Q: How does a binder grip a patch of greasy side chains ringed by glutamates, which are costly to pull out of water? The target is an RNA polymerase alpha subunit C-terminal domain-containing protein from an unclassified Sporosarcina, and the binder is a nanobody, numbered sequentially.

Target: MTNHTIIRFDKEKYLQEPIEMLELSVRLTKILKKNDIHTLEDLITKDTFELEGTGPVFRKELEEVIYEIKLEVNK

Starting nanobody: QVQLVESGGGLVQAGGSLRLSCAASGFTVSVWRMEWYRQAPGKEREGVATIDPNGHGTRYADSVKGRFTISRDNAKNTVYLQMNSLKPEDTAVYYCNVKSPLSRLTGASYWGQGTQVTVSA

A: It has to cover nonpolar surface while leaving the charges with partners. Every structure and outcome here is computed, not measured. Each mutant is built on and compared with the template, the best design so far. Residues are the nanobody's unless marked as the target's.

Q: What happens with valine in place of Phe27 and tryptophan in place of Asn54?

A: Phe27, in CDR1, rests on target Met21, and Asn54, in CDR2, on target Phe9. Computed binding goes down sharply. No reliable complex emerges, so the cause is unclear.

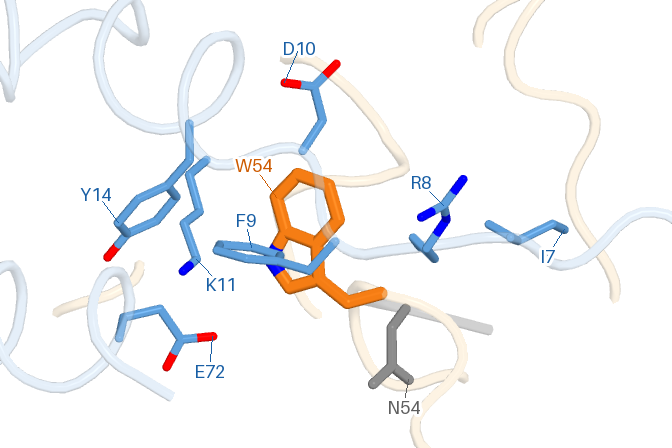
Tryptophan (orange) in place of Asn54 (gray), overlaid on the template's pose, with target residues including Phe9 and Tyr14 in blue. These views use one predicted model apiece and draw its polar contacts as dashes; the text follows the consensus of the predictions, so the two can differ.

Q: And lysine in place of Asn54, with leucine in place of Val98?

A: The originals touch target Phe9 and Met21, respectively. This mutant comes out behind in the prediction. Both contacts persist, but Val2 and Tyr110 lose target Met21. The lysine forms a salt bridge with target Glu72 yet sits near target Lys75, where repulsion may offset the gain.

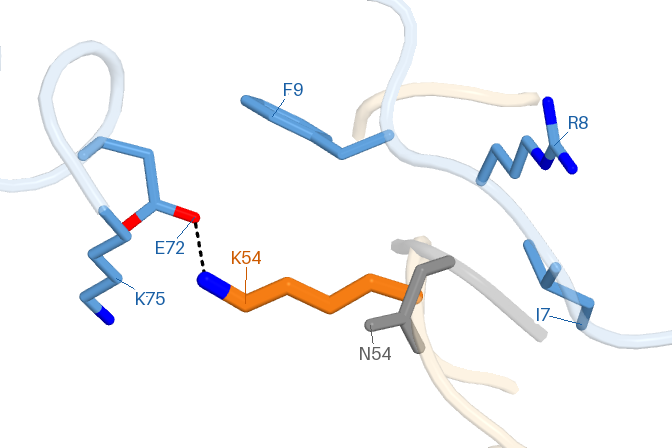
Lysine in place of Asn54, with target Phe9, Glu72 and Lys75.

Q: What about tyrosine in place of Thr28, and phenylalanine in place of both Pro53 and Asn54?

A: Thr28 lies against target Lys13 and hydrogen-bonds to target Glu17 through backbone and side chain; the other two meet target Phe9. The prediction puts this far behind, with no dependable placement. Three added rings may be too bulky.

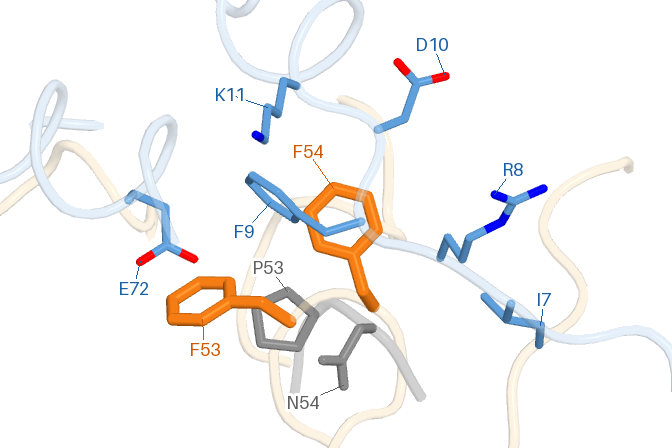
Phenylalanines in place of Pro53 and Asn54, overlaid on the template's pose near target Ile7 and Phe9.

Q: Leucine in place of Phe27, threonine in place of Ser100 and valine in place of Thr106?

A: Phe27 covers target Met21, while in CDR3 Ser100 contacts target Glu23 and Thr106 grazes it. Computed binding goes down, and the structure is too uncertain to say why.

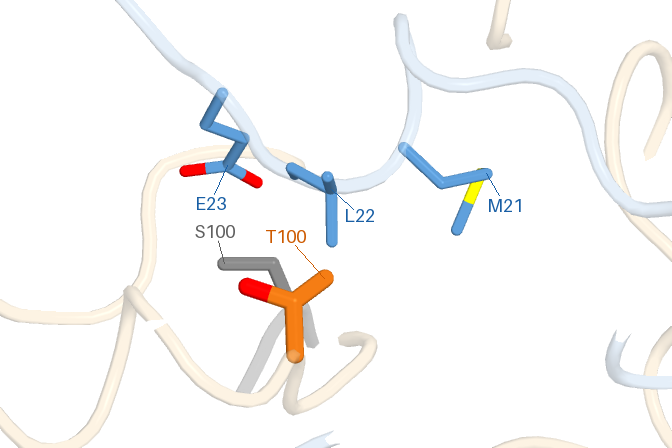
Threonine in place of Ser100, with target Met21, Leu22 and Glu23.

Q: What does glycine in place of Ala108 do?

A: Ala108 only brushes target Glu23. The mutant comes out ahead in the prediction and becomes the template. Glycine's contact is just as faint, but Pro101 reaches target Glu68 while Tyr110 leaves target Met21. Glycine's flexibility may let CDR3 settle differently.

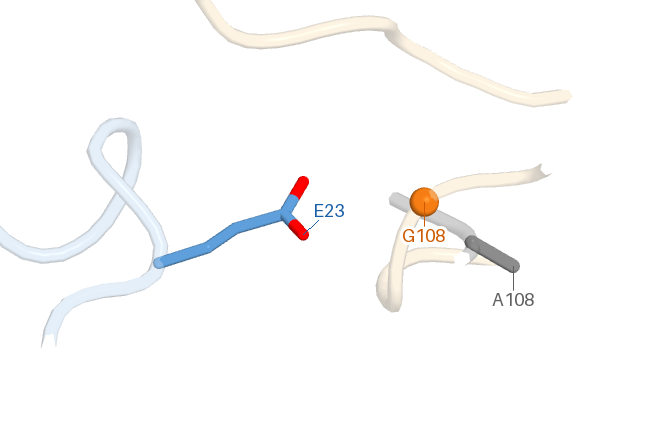
Glycine in place of Ala108, beside target Glu23.

Q: And serine in place of Arg104, with glycine in place of Ser109?

A: Arg104 skims target Glu68, and Ser109 hydrogen-bonds to target Glu23 through backbone and side chain. Computed binding goes up, and both mutations are kept. Ser104 has no lasting contact, while Gly109 retains the backbone bond, suggesting that the old hydroxyl is dispensable.

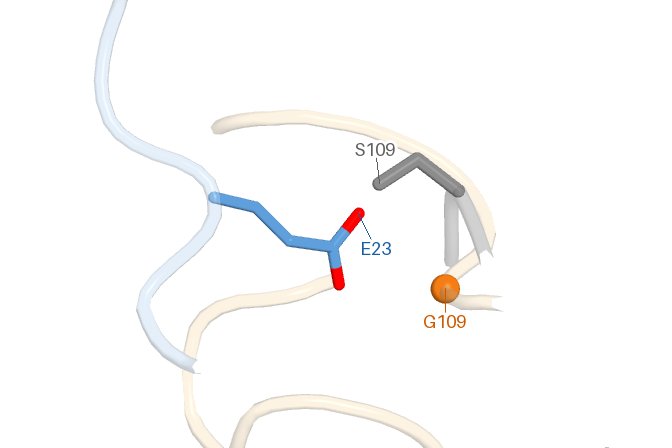
Glycine in place of Ser109, beside target Glu23.

Q: How about isoleucine in place of Thr28, proline in place of Leu105 and glutamate in place of Gly108?

A: Thr28 bonds to target Glu17; the others hardly reach target Glu64 and Glu23, respectively. This comes out far behind in the prediction, without a trustworthy structure. A lost hydroxyl, a stiffened loop or acid facing acid could each contribute.

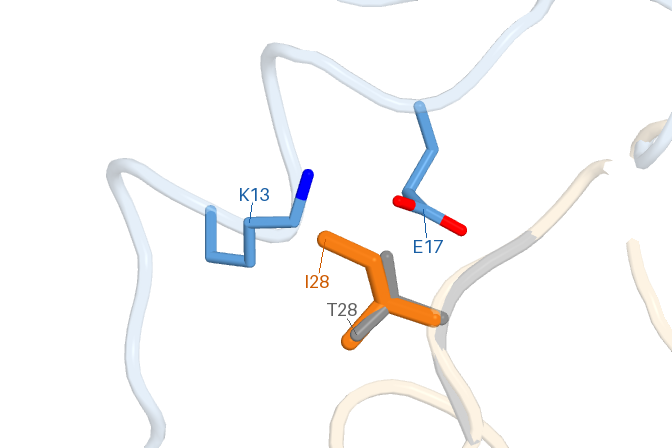
Isoleucine in place of Thr28, overlaid on the template's pose near target Lys13 and Glu17.

Q: Lysine in place of Pro53, and asparagine in place of Tyr110?

A: Pro53 sits on target Phe9. In this template, Tyr110 hydrogen-bonds to the backbone of target Glu20 and leans on target Met21 and Glu23. Computed binding goes down steeply. Lys53 keeps target Phe9 and adds a salt bridge to target Glu72, but Asn110 merely grazes target Glu23. The bridge probably cannot repay the loss of tyrosine's contacts or proline's rigidity.

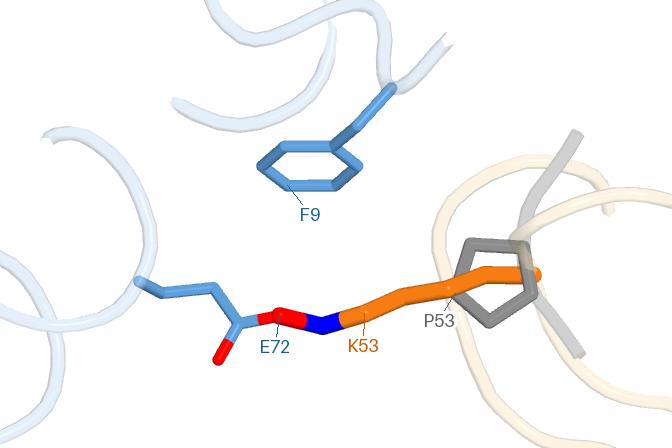
Lysine in place of Pro53, with target Phe9 and Glu72.

Q: What of asparagine in place of Thr28, serine in place of Thr106 and proline in place of Gly109?

A: Thr28 holds target Lys13 and Glu17, and both Thr106 and Gly109 now hydrogen-bond to target Glu23. In the prediction, the mutant falls behind. Asn28 preserves its bonds, but Ser106 loses contact, and Pro109 touches target Glu23 without bonding. Proline has no amide hydrogen to donate, which likely contributes.

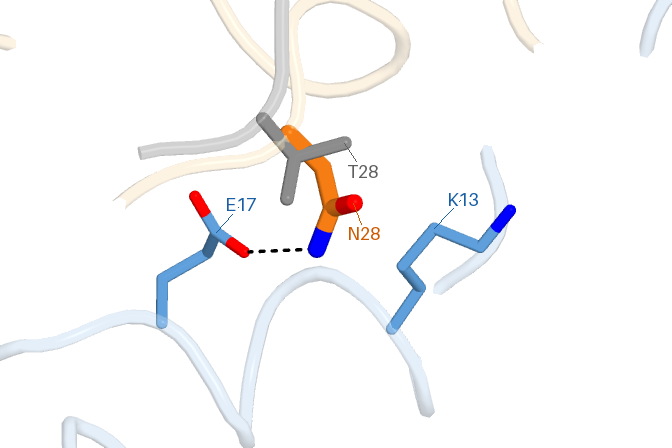
Asparagine in place of Thr28, with target Lys13 and Glu17.

Q: And tryptophan in place of Asn54, glutamate in place of Ser100 and tyrosine in place of Gly109?

A: Asn54 meets target Phe9, Ser100 touches target Leu22, and the backbones of Ser100 and Gly109 bond to target Glu23. Computed binding goes down a long way. No arrangement is convincing, so crowding and charge repulsion are only guesses.

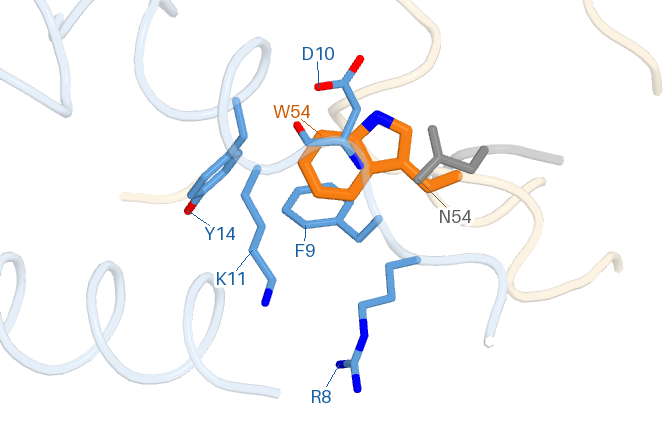
Tryptophan in place of Asn54, overlaid on the template's pose near target Phe9 and Tyr14.

Q: Isoleucine in place of Thr28, with tryptophan in place of Tyr110?

A: The originals hydrogen-bond to target Glu17 and Glu20, respectively. The pair comes out behind in the prediction. Ile28 keeps the backbone bond but loses the side-chain bond and target Lys13, while Trp110 makes only glancing contact. Both hydroxyls may matter.

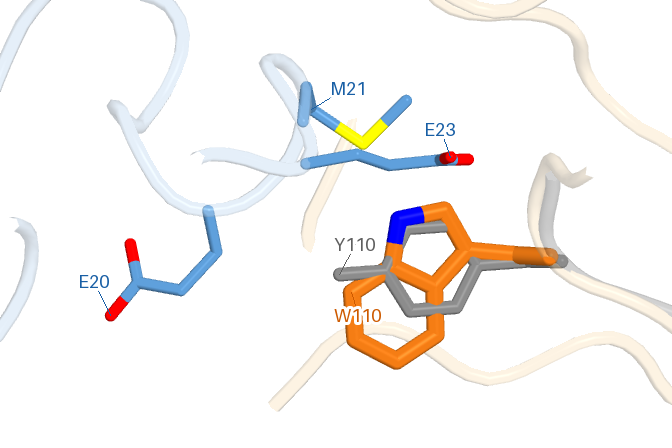
Tryptophan in place of Tyr110, with target Glu20, Met21 and Glu23.

Q: What about asparagine in place of both Gly26 and Val98?

A: Gly26 brushes target Pro18, and Val98 rests on target Met21. Computed binding goes down heavily. Both contacts remain, so they don't explain it. A polar amide may suit methionine poorly, or CDR1 may need its glycine.

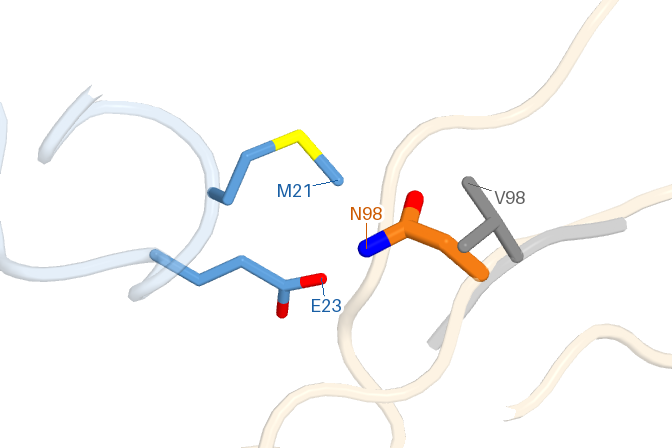
Asparagine in place of Val98, with target Met21 and Glu23.

Q: Glutamate in place of Asp52, aspartate in place of Asn54 and valine in place of Leu105?

A: Asp52 has no stable target contact, Asn54 touches target Phe9, and Leu105 skims target Glu64. The prediction puts this mutant ahead, so all three mutations enter the template. Glu52 and Val105 hold nothing steadily, but Asp54 meets target Ile7 and forms a backbone-to-backbone hydrogen bond with target Phe9. That pairing may help, though no mutation is tested alone.

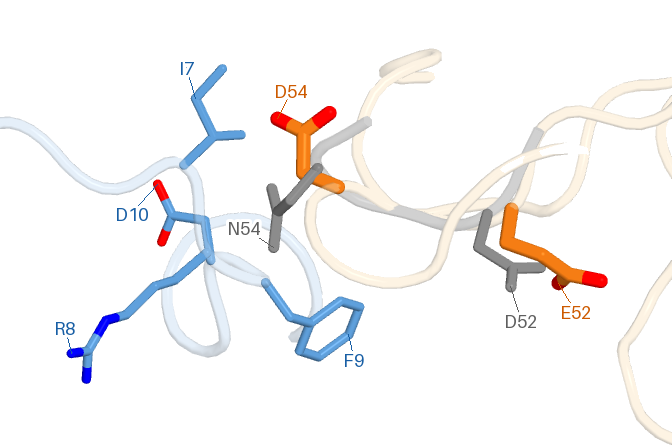
Glutamate in place of Asp52 and aspartate in place of Asn54, with target Ile7 and Phe9.

Q: And methionine in place of Val31, with leucine in place of Ile51?

A: Val31 lies against target Phe9, Tyr14 and Glu17; Ile51 has no regular target partner. Computed binding goes up, and both carry forward. Met31 adds target Lys13, while Leu51 stays uninvolved. Ser103 gains hydrogen bonds to target Glu68 and Ser104 reaches target Glu64, although Asp54 and Ser100 lose their backbone bonds. Methionine's reach or the rearranged CDR3 could be responsible.

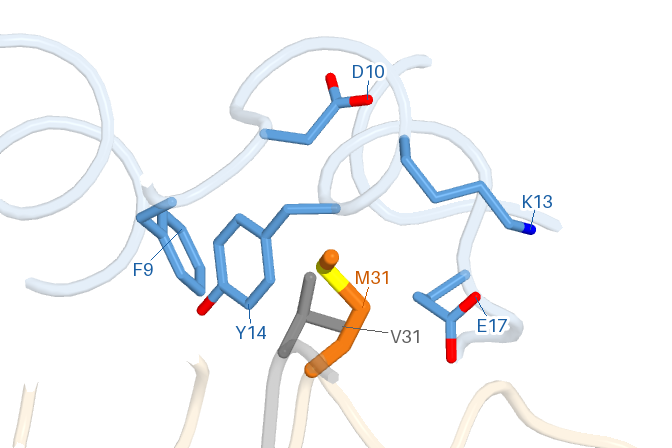
Methionine in place of Val31, with target Phe9, Lys13, Tyr14 and Glu17.

Q: How do valine in place of Pro53 and leucine in place of Ser100 fare?

A: Pro53 contacts target Phe9, and Ser100 now just grazes target Met21. They come out far behind in the prediction. Val53 keeps its contact and Leu100 presses on target Met21 and Glu23, but Met31 loses target Phe9, and Ser103 and Ser104 lose hydrogen bonds to target Glu68. The new side chains may displace the loops.

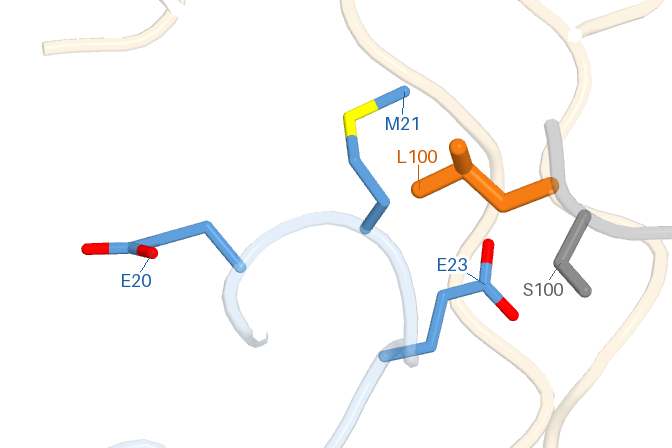
Leucine in place of Ser100, with target Glu20, Met21 and Glu23.

Q: Leucine in place of Phe27, and glutamate in place of Tyr110?

A: Both rings rest on target Met21, and Tyr110 bonds to target Glu20. Computed binding goes down. Leu27 still reaches target Met21, but Glu110 loses contact, plausibly because it lacks the ring and faces an acidic surface.

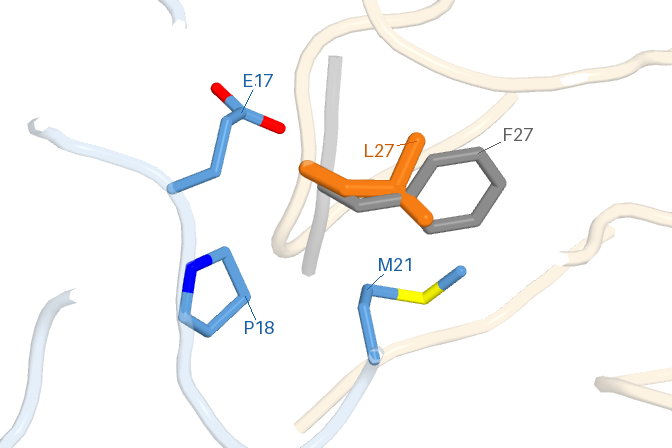
Leucine in place of Phe27, with target Glu17, Pro18 and Met21.

Q: Which design is best overall?

A: The template carrying Met31, Leu51, Glu52, Asp54, Ser104, Val105, Gly108 and Gly109. It comes out far ahead of the start in the prediction, with a confidently modelled interface.

Final nanobody: QVQLVESGGGLVQAGGSLRLSCAASGFTVSMWRMEWYRQAPGKEREGVATLEPDGHGTRYADSVKGRFTISRDNAKNTVYLQMNSLKPEDTAVYYCNVKSPLSSVTGGGYWGQGTQVTVSA

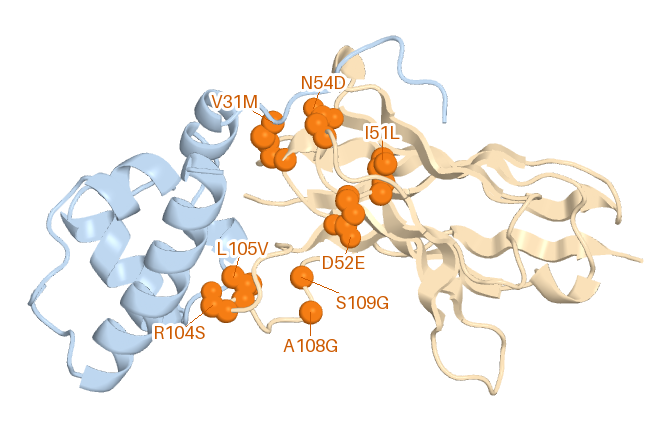
The final complex, with the target pale blue, the nanobody pale orange and side chains changed from the start as orange spheres.

Q: What does this target want from a binder?

A: The predictions favor nonpolar cover for target Met21 from Val2, Phe27, Trp32, Val98 and Tyr110, and for target Phe9 from Met31 and Pro53. Around that core, they favor uncharged hydrogen-bond donors: Thr28 and Trp32 for target Glu17, Tyr110 for the backbone of target Glu20, the Gly109 backbone for target Glu23, and Ser103 and Ser104 for target Glu68.

They also favor small residues at nanobody positions 100, 108 and 109, and aspartate over lysine or aromatic rings at 54. Most mutations come in groups, so individual blame is uncertain, but the predictions argue against replacing Phe27, Thr28, Pro53, Val98 or Tyr110, and against trading existing contacts for a salt bridge.